# Shaping a minibinder for a Strongyloidea galectin

A tyrosine on an exposed strand sits at the heart of this site on a galectin from Strongyloidea. A minibinder of 78 residues lays its second strand alongside that strand and reaches in with two helices. All structures and binding outcomes here are computed predictions, and none was measured in the laboratory.

Target sequence: MSNVQFSTEIYNPSNPIEVPVKGFTYGQRLRVVLKPTDKKDKKFHINLKNGDDIVVHFNPRLKDEALVFNSFYQGNWQYEERASVVFPFKKNEIYTIEFVATGQNSVTVHLNGMLLYEFKERQSGWSVSSIEVGGDVFIHSIHIG

Starting binder: MYEFKSERTGKIILVSSSLSEEEAYALVGLMMLAEKLGIPAEEMFAAYFSLSEEEREALYEPLREVAEAEGFRYVREV

Predicted structure:
Amino acid sequence: MSNVQFSTEIYNPSNPIEVPVKGFTYGQRLRVVLKPTDKKDKKFHINLKNGDDIVVHFNPRLKDEALVFNSFYQGNWQYEERASVVFPFKKNEIYTIEFVATGQNSVTVHLNGMLLYEFKERQSGWSVSSIEVGGDVFIHSIHIG
Amino acid sequence: MYEFKSERTGKIILVSSSLSEEEAYALVGLMMLAEKLGIPAEEMFAAYFSLSEEEREALYEPLREVAEAEGFRYVREV
């Protein structure tokens, strides 16, 4: 069982890039392929957004060796969550990161097919209108649908 | 971004307009070729950009033909 099919794929985007998403519901997946770069801040982010709010903020910090998650709601950062895994990202290596909408009001985050974290919905009735990628990375592609 | 759409499947591929439209079309073909060969797209992308400009230009026509065989046509810049 080899293939996840995406209706829209974006290659060689600028950094940062924000791409519209027509919803993100049970069974749907968003994929980002990227390579962390050796720049001063040594951190990058992938944001699943709803307008100006960030429903899922995924922020690997290579200096701290921490996988940080948060949300941004009505102008305020909420509280940080940190995944309890060995920090997986190395500079100049390419990674496939996927966000999967579950039927349990959460998003699972996968790295090269391995489950990293399940981020639970913080506001009922969440929706996603865009995906944003930025920071110290080379962005190969974004896959939607 | 350059938008390409498959007349066969309806799939949409967007490619950065920092590249020429001709090279963007070739990249669509490259990704289709990678899929057919079972090679991760990012490895094909890296291999392609390791080539000289002249070597890449020589691949534009055959790669465009691969994209067209999958039904992809240029739609617009978005």

Each step makes one mutation in the current lead, the best binder design so far.

## Step 1: Ile13Tyr

What happens when binder Ile13, which rests against target Tyr11 from the second strand, becomes tyrosine?

The mutation is predicted to diminish binding, so the starting design remains the current lead. The variant cannot be placed reliably on the target, which leaves no contacts to explain the result.

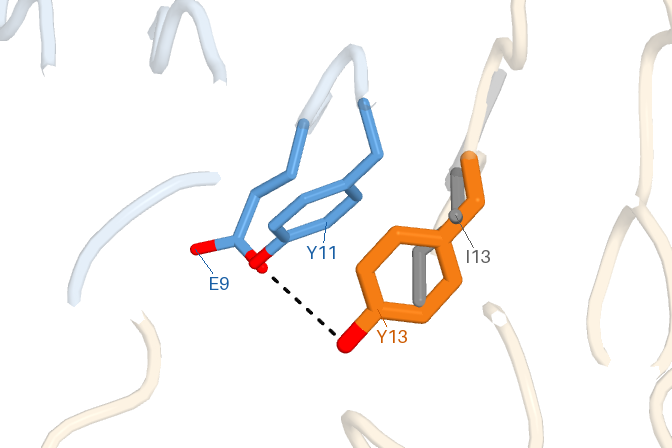
Ile13Tyr is shown with the old side chain in gray, the new one in orange, and target Glu9 and Tyr11 in blue. Each close-up shows one of several predicted models, with close polar atoms joined by dashes; the description keeps to bonds found in a majority of the models.

## Step 2: Glu42Tyr

Binder Glu42, on the second helix, touches target Val33, Ile94 and His140. How does a tyrosine fare there?

It is predicted to boost binding greatly, and this variant becomes the current lead. Tyr42 lies against target Ile94 and His140. An aromatic ring probably suits this partly nonpolar patch better than a carboxylate, which is costly to pull away from water.

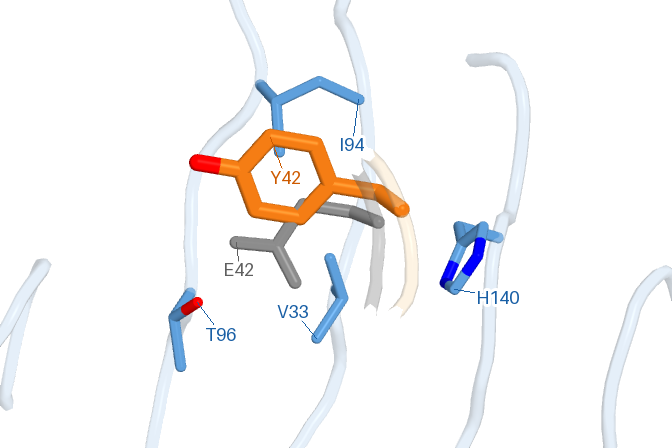
Glu42Tyr appears beside target Val33, Ile94, Thr96 and His140.

## Step 3: Met1Val

In the current lead, Met1 reaches from the first strand to target Ile10 and Pro13. What follows if it becomes valine?

Predicted binding diminishes sharply, and Met1 stays. No dependable bound arrangement emerges, so the reason is uncertain. A short, branched valine may be unable to reach the nonpolar surface that flexible methionine covers.

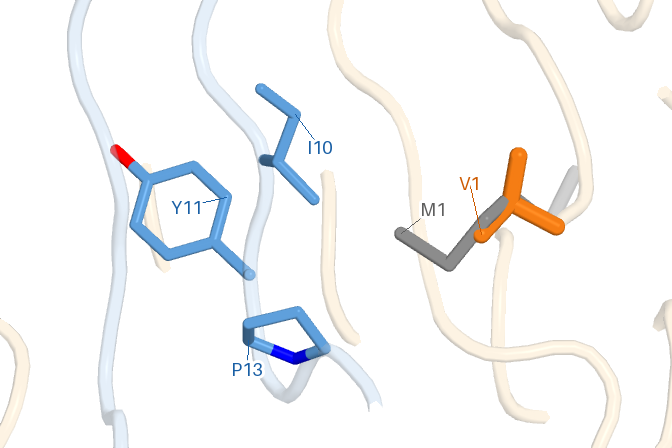
Met1Val is drawn with target Ile10, Tyr11 and Pro13.

## Step 4: Leu14Trp

On the second strand, binder Leu14 touches target Ile10, while its backbone hydrogen-bonds to those of target Glu9 and Tyr11. What does tryptophan do here?

This change is predicted to diminish binding and is dropped. Trp14 keeps those contacts and also reaches target Val19, so the contacts alone do not explain the loss. The bulky ring may fit awkwardly beside the paired strands.

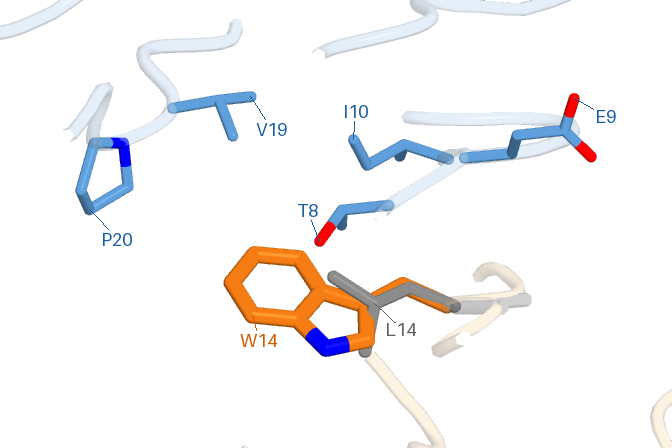
Leu14Trp is shown among target Thr8, Glu9, Ile10, Val19 and Pro20.

## Step 5: Tyr42Gln

How does glutamine compare with binder Tyr42, which leans on target Ile94 and His140?

Glutamine is predicted to diminish binding greatly, so tyrosine is retained. Gln42 touches the same residues, but presumably offers them less nonpolar surface. Since glutamine is neutral, the earlier gain seems to come from the ring more than from removing a charge.

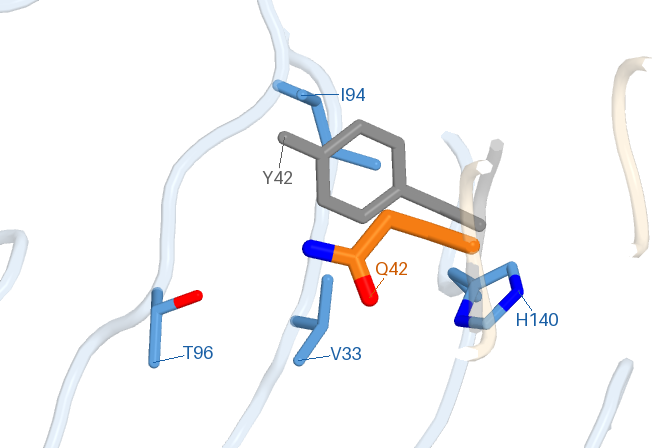
Tyr42Gln appears with target Val33, Ile94, Thr96 and His140.

## Step 6: Leu14Glu

What if binder Leu14, paired with the target strand and touching its Ile10, becomes a charged glutamate?

Predicted binding is essentially unchanged, and the current lead keeps leucine. Glu14 preserves the backbone bonds and the contact with target Ile10, while binder Phe45 picks up target Asn12. Position 14 may contribute mainly through its backbone, accepting a change of polarity more easily than tryptophan's bulk.

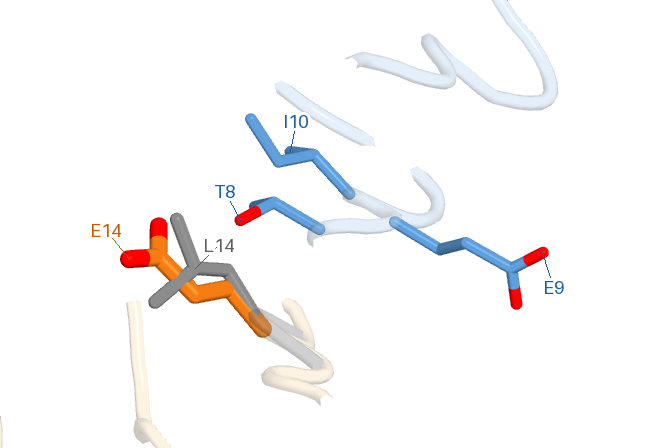
Leu14Glu is drawn next to target Thr8, Glu9 and Ile10.

## Step 7: Phe45Asn

Binder Phe45, on the second helix, sits against target Tyr11 and His140. What is the effect of a small, polar asparagine?

Binding is predicted to stay about level, and Phe45 is carried forward. Asn45 still meets target His140 but no longer reaches Tyr11, which suggests that an aromatic ring is dispensable at this position.

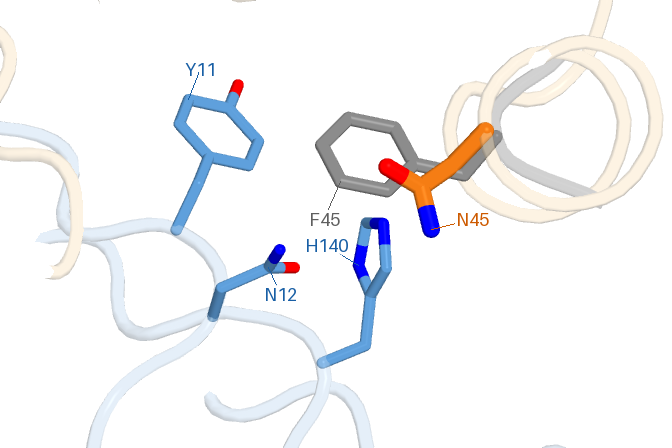
Phe45Asn is shown with target Tyr11, Asn12 and His140.

## Step 8: Phe45Ile

And if the same phenylalanine, bordering target Tyr11 and His140, becomes isoleucine?

Isoleucine is predicted to diminish binding and is set aside. Ile45 makes no lasting contact with the target. Taken with the asparagine result, this suggests that reaching target His140 matters more here than being hydrophobic.

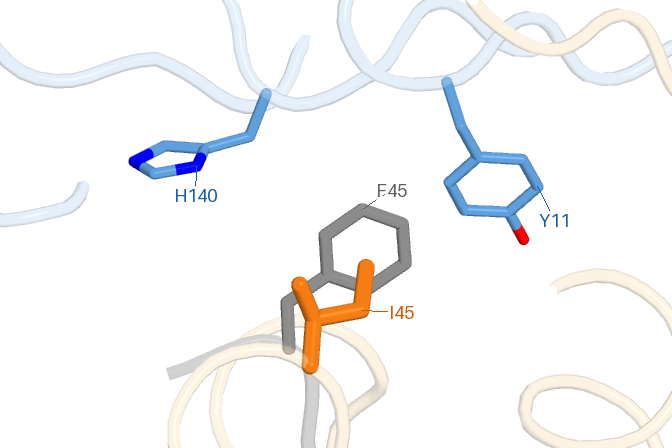
Phe45Ile appears alongside target Tyr11 and His140.

## Step 9: Ile13Tyr

With Tyr42 in the binder, what comes of replacing Ile13, still against target Tyr11, with tyrosine?

Once again the mutation is predicted to diminish binding, and Ile13 remains. This time Tyr13 is modelled touching target Glu9 as well as Tyr11. The contacts give no clear cause, though the longer ring may sit less comfortably than compact isoleucine.

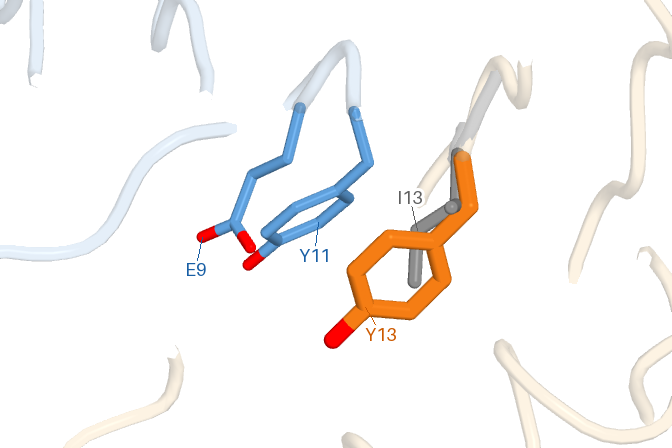
Ile13Tyr is drawn with target Glu9 and Tyr11.

## Step 10: Lys11Asp

Binder Lys11, on the second strand, lies along target Glu9 and forms a salt bridge with it. How does the design respond to aspartate?

The swap is predicted to diminish binding severely, so lysine stays. The variant has no trustworthy modelled position on the target. Reversing the charge probably turns an attraction to target Glu9 into a repulsion.

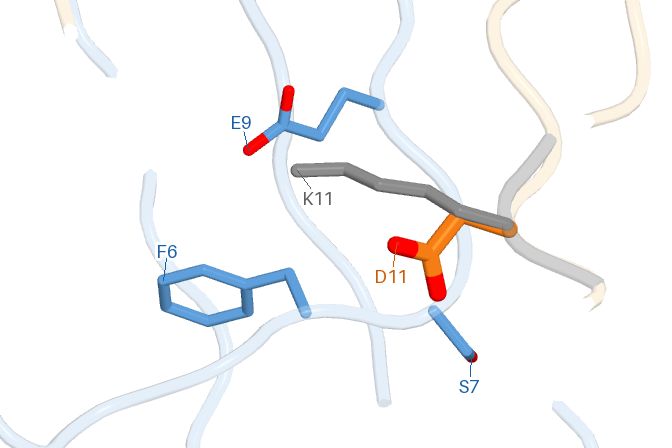
Lys11Asp is laid onto the earlier design's pose, with target Phe6, Ser7 and Glu9.

## Step 11: Ala41Thr

From the second helix, binder Ala41 only grazes target Tyr11 and His140. What does threonine change?

A large boost in binding is predicted, and Thr41 joins Tyr42 in the current lead. Thr41 presses against target Tyr11 and hydrogen-bonds to His140, and the backbone of binder Tyr42 gains a hydrogen bond to that histidine too. With both a methyl and a hydroxyl, threonine seems well matched to a spot between an aromatic ring and a polar imidazole.

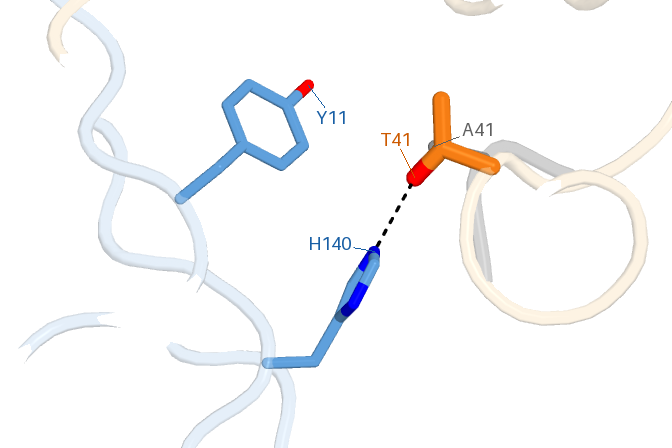
Ala41Thr is shown with target Tyr11 and His140.

## Step 12: Ile13His

How does histidine serve in place of binder Ile13, the strand residue resting on target Tyr11?

It is predicted to diminish binding greatly and is not kept. His13 touches target Glu9 instead of Tyr11, while binder Leu14 gains contact with target Thr8. Losing the nonpolar cover on that tyrosine is the likely cost.

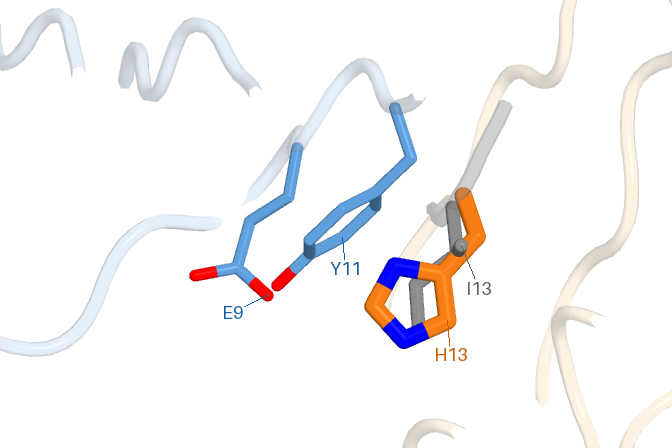
Ile13His appears near target Glu9 and Tyr11.

## Step 13: Ile13Tyr

Now that the binder carries Thr41, what results when Ile13, the neighbour of target Tyr11, becomes tyrosine?

Predicted binding holds roughly steady, and the current lead retains isoleucine. Tyr13 touches target Glu9 and, unlike histidine, keeps contact with Tyr11. These are the same partners as in step 9, so they do not explain the milder outcome. Perhaps the added hold from Thr41 makes the ring easier to tolerate.

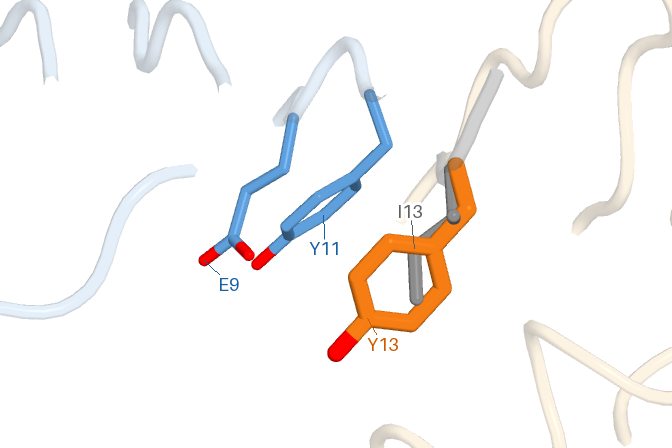
Ile13Tyr is pictured beside target Glu9 and Tyr11.

## Step 14: Tyr42Glu

Binder Tyr42 now contacts target Ile94, Phe138 and His140, hydrogen-bonding to Lys35 and, through its backbone, to His140. What happens on returning to glutamate?

The reversal is predicted to diminish binding, so Tyr42 stays. Glu42 keeps target Ile94 and His140, including the backbone bond, but loses Phe138 and Lys35. Tyrosine's broad ring and distant hydroxyl probably span this patch in a way that glutamate and glutamine cannot.

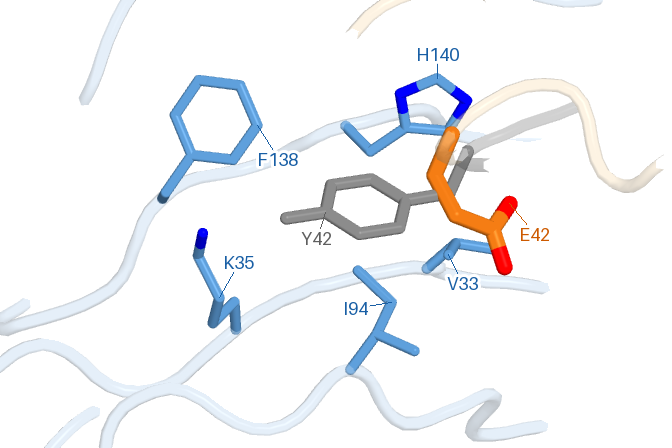
Tyr42Glu is drawn among target Val33, Lys35, Ile94, Phe138 and His140.

## Step 15: Phe45Ile

With Thr41 one helical turn away, how does isoleucine do in place of binder Phe45, which touches target Tyr11 and His140?

As before, it is predicted to diminish binding, and phenylalanine remains. Ile45 only brushes target His140, and the backbone bond from binder Tyr42 to that histidine disappears. A side chain that branches so near the backbone may shift how the helix sits.

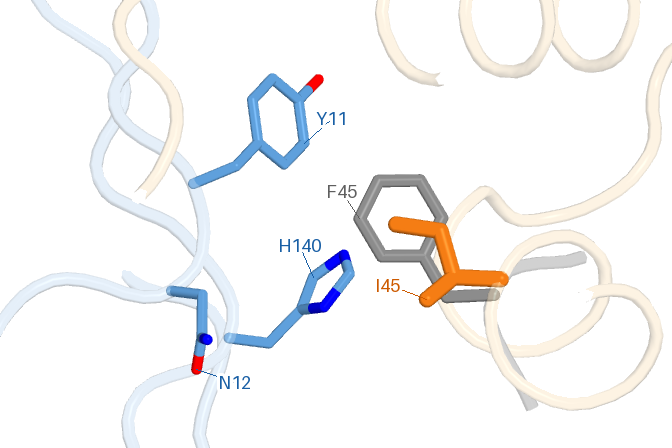
Phe45Ile is shown near target Tyr11, Asn12 and His140.

## Step 16: Met31Val

Binder Met31 meets target Tyr11 from the first helix. What does shortening it to valine do?

This mutation is predicted to boost binding, and Val31 enters the current lead. It touches the same tyrosine, so the contacts do not account for the gain. Valine may fit more snugly, or give up less freedom of motion on binding than methionine.

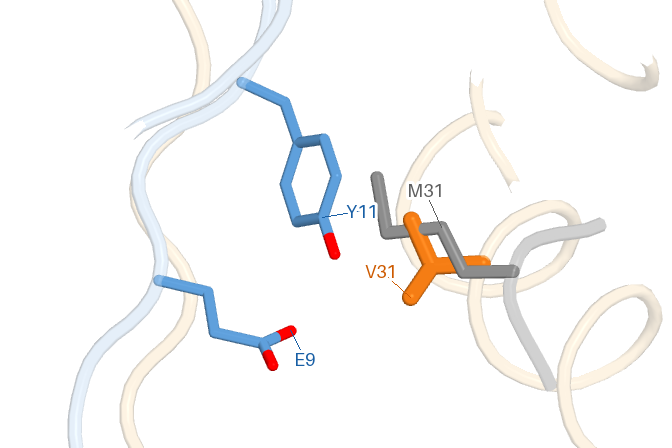
Met31Val appears with target Glu9 and Tyr11.

## The resulting design

The best design overall is Met31Val/Ala41Thr/Glu42Tyr. Together these mutations are predicted to boost binding greatly over the start, and the interface is modelled with confidence.

Final binder: MYEFKSERTGKIILVSSSLSEEEAYALVGLVMLAEKLGIPTYEMFAAYFSLSEEEREALYEPLREVAEAEGFRYVREV

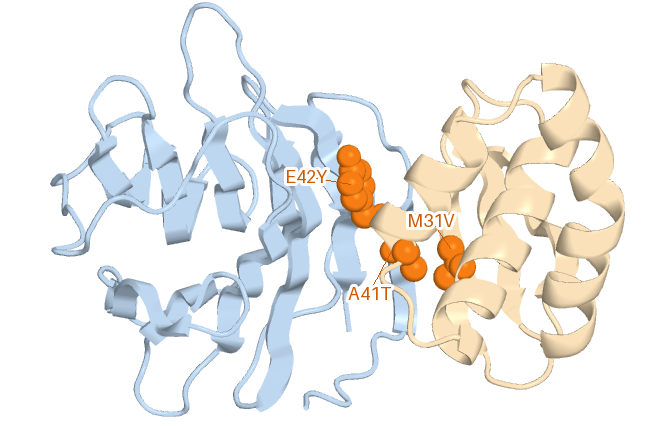
The whole final complex shows the target in pale blue and the binder in pale orange, with side chains that differ from the start as orange spheres.

## What does this target want from a binder?

The predictions favor a paired strand, with the backbones of binder Ile12, Leu14 and Ser16 bonded to target Ser7, Glu9 and Tyr11. Beside it, they favor a positive Lys11 facing target Glu9 and a long, nonpolar Met1 over target Ile10.

Around target Tyr11, compact side chains do best in the models: binder Ile13, Val31 and Thr41, the last also hydrogen-bonding to target His140. Position 42 favors tyrosine, which covers target Ile94, Phe138 and His140 and bonds to Lys35. Position 45 appears to need contact with target His140, which either phenylalanine or asparagine supplies.

On the binder, the predictions argue against valine at 1, aspartate at 11, histidine at 13, tryptophan at 14, glutamine or glutamate at 42, and isoleucine at 45. Tyrosine at 13 is neutral at best, even when it reaches an extra target residue.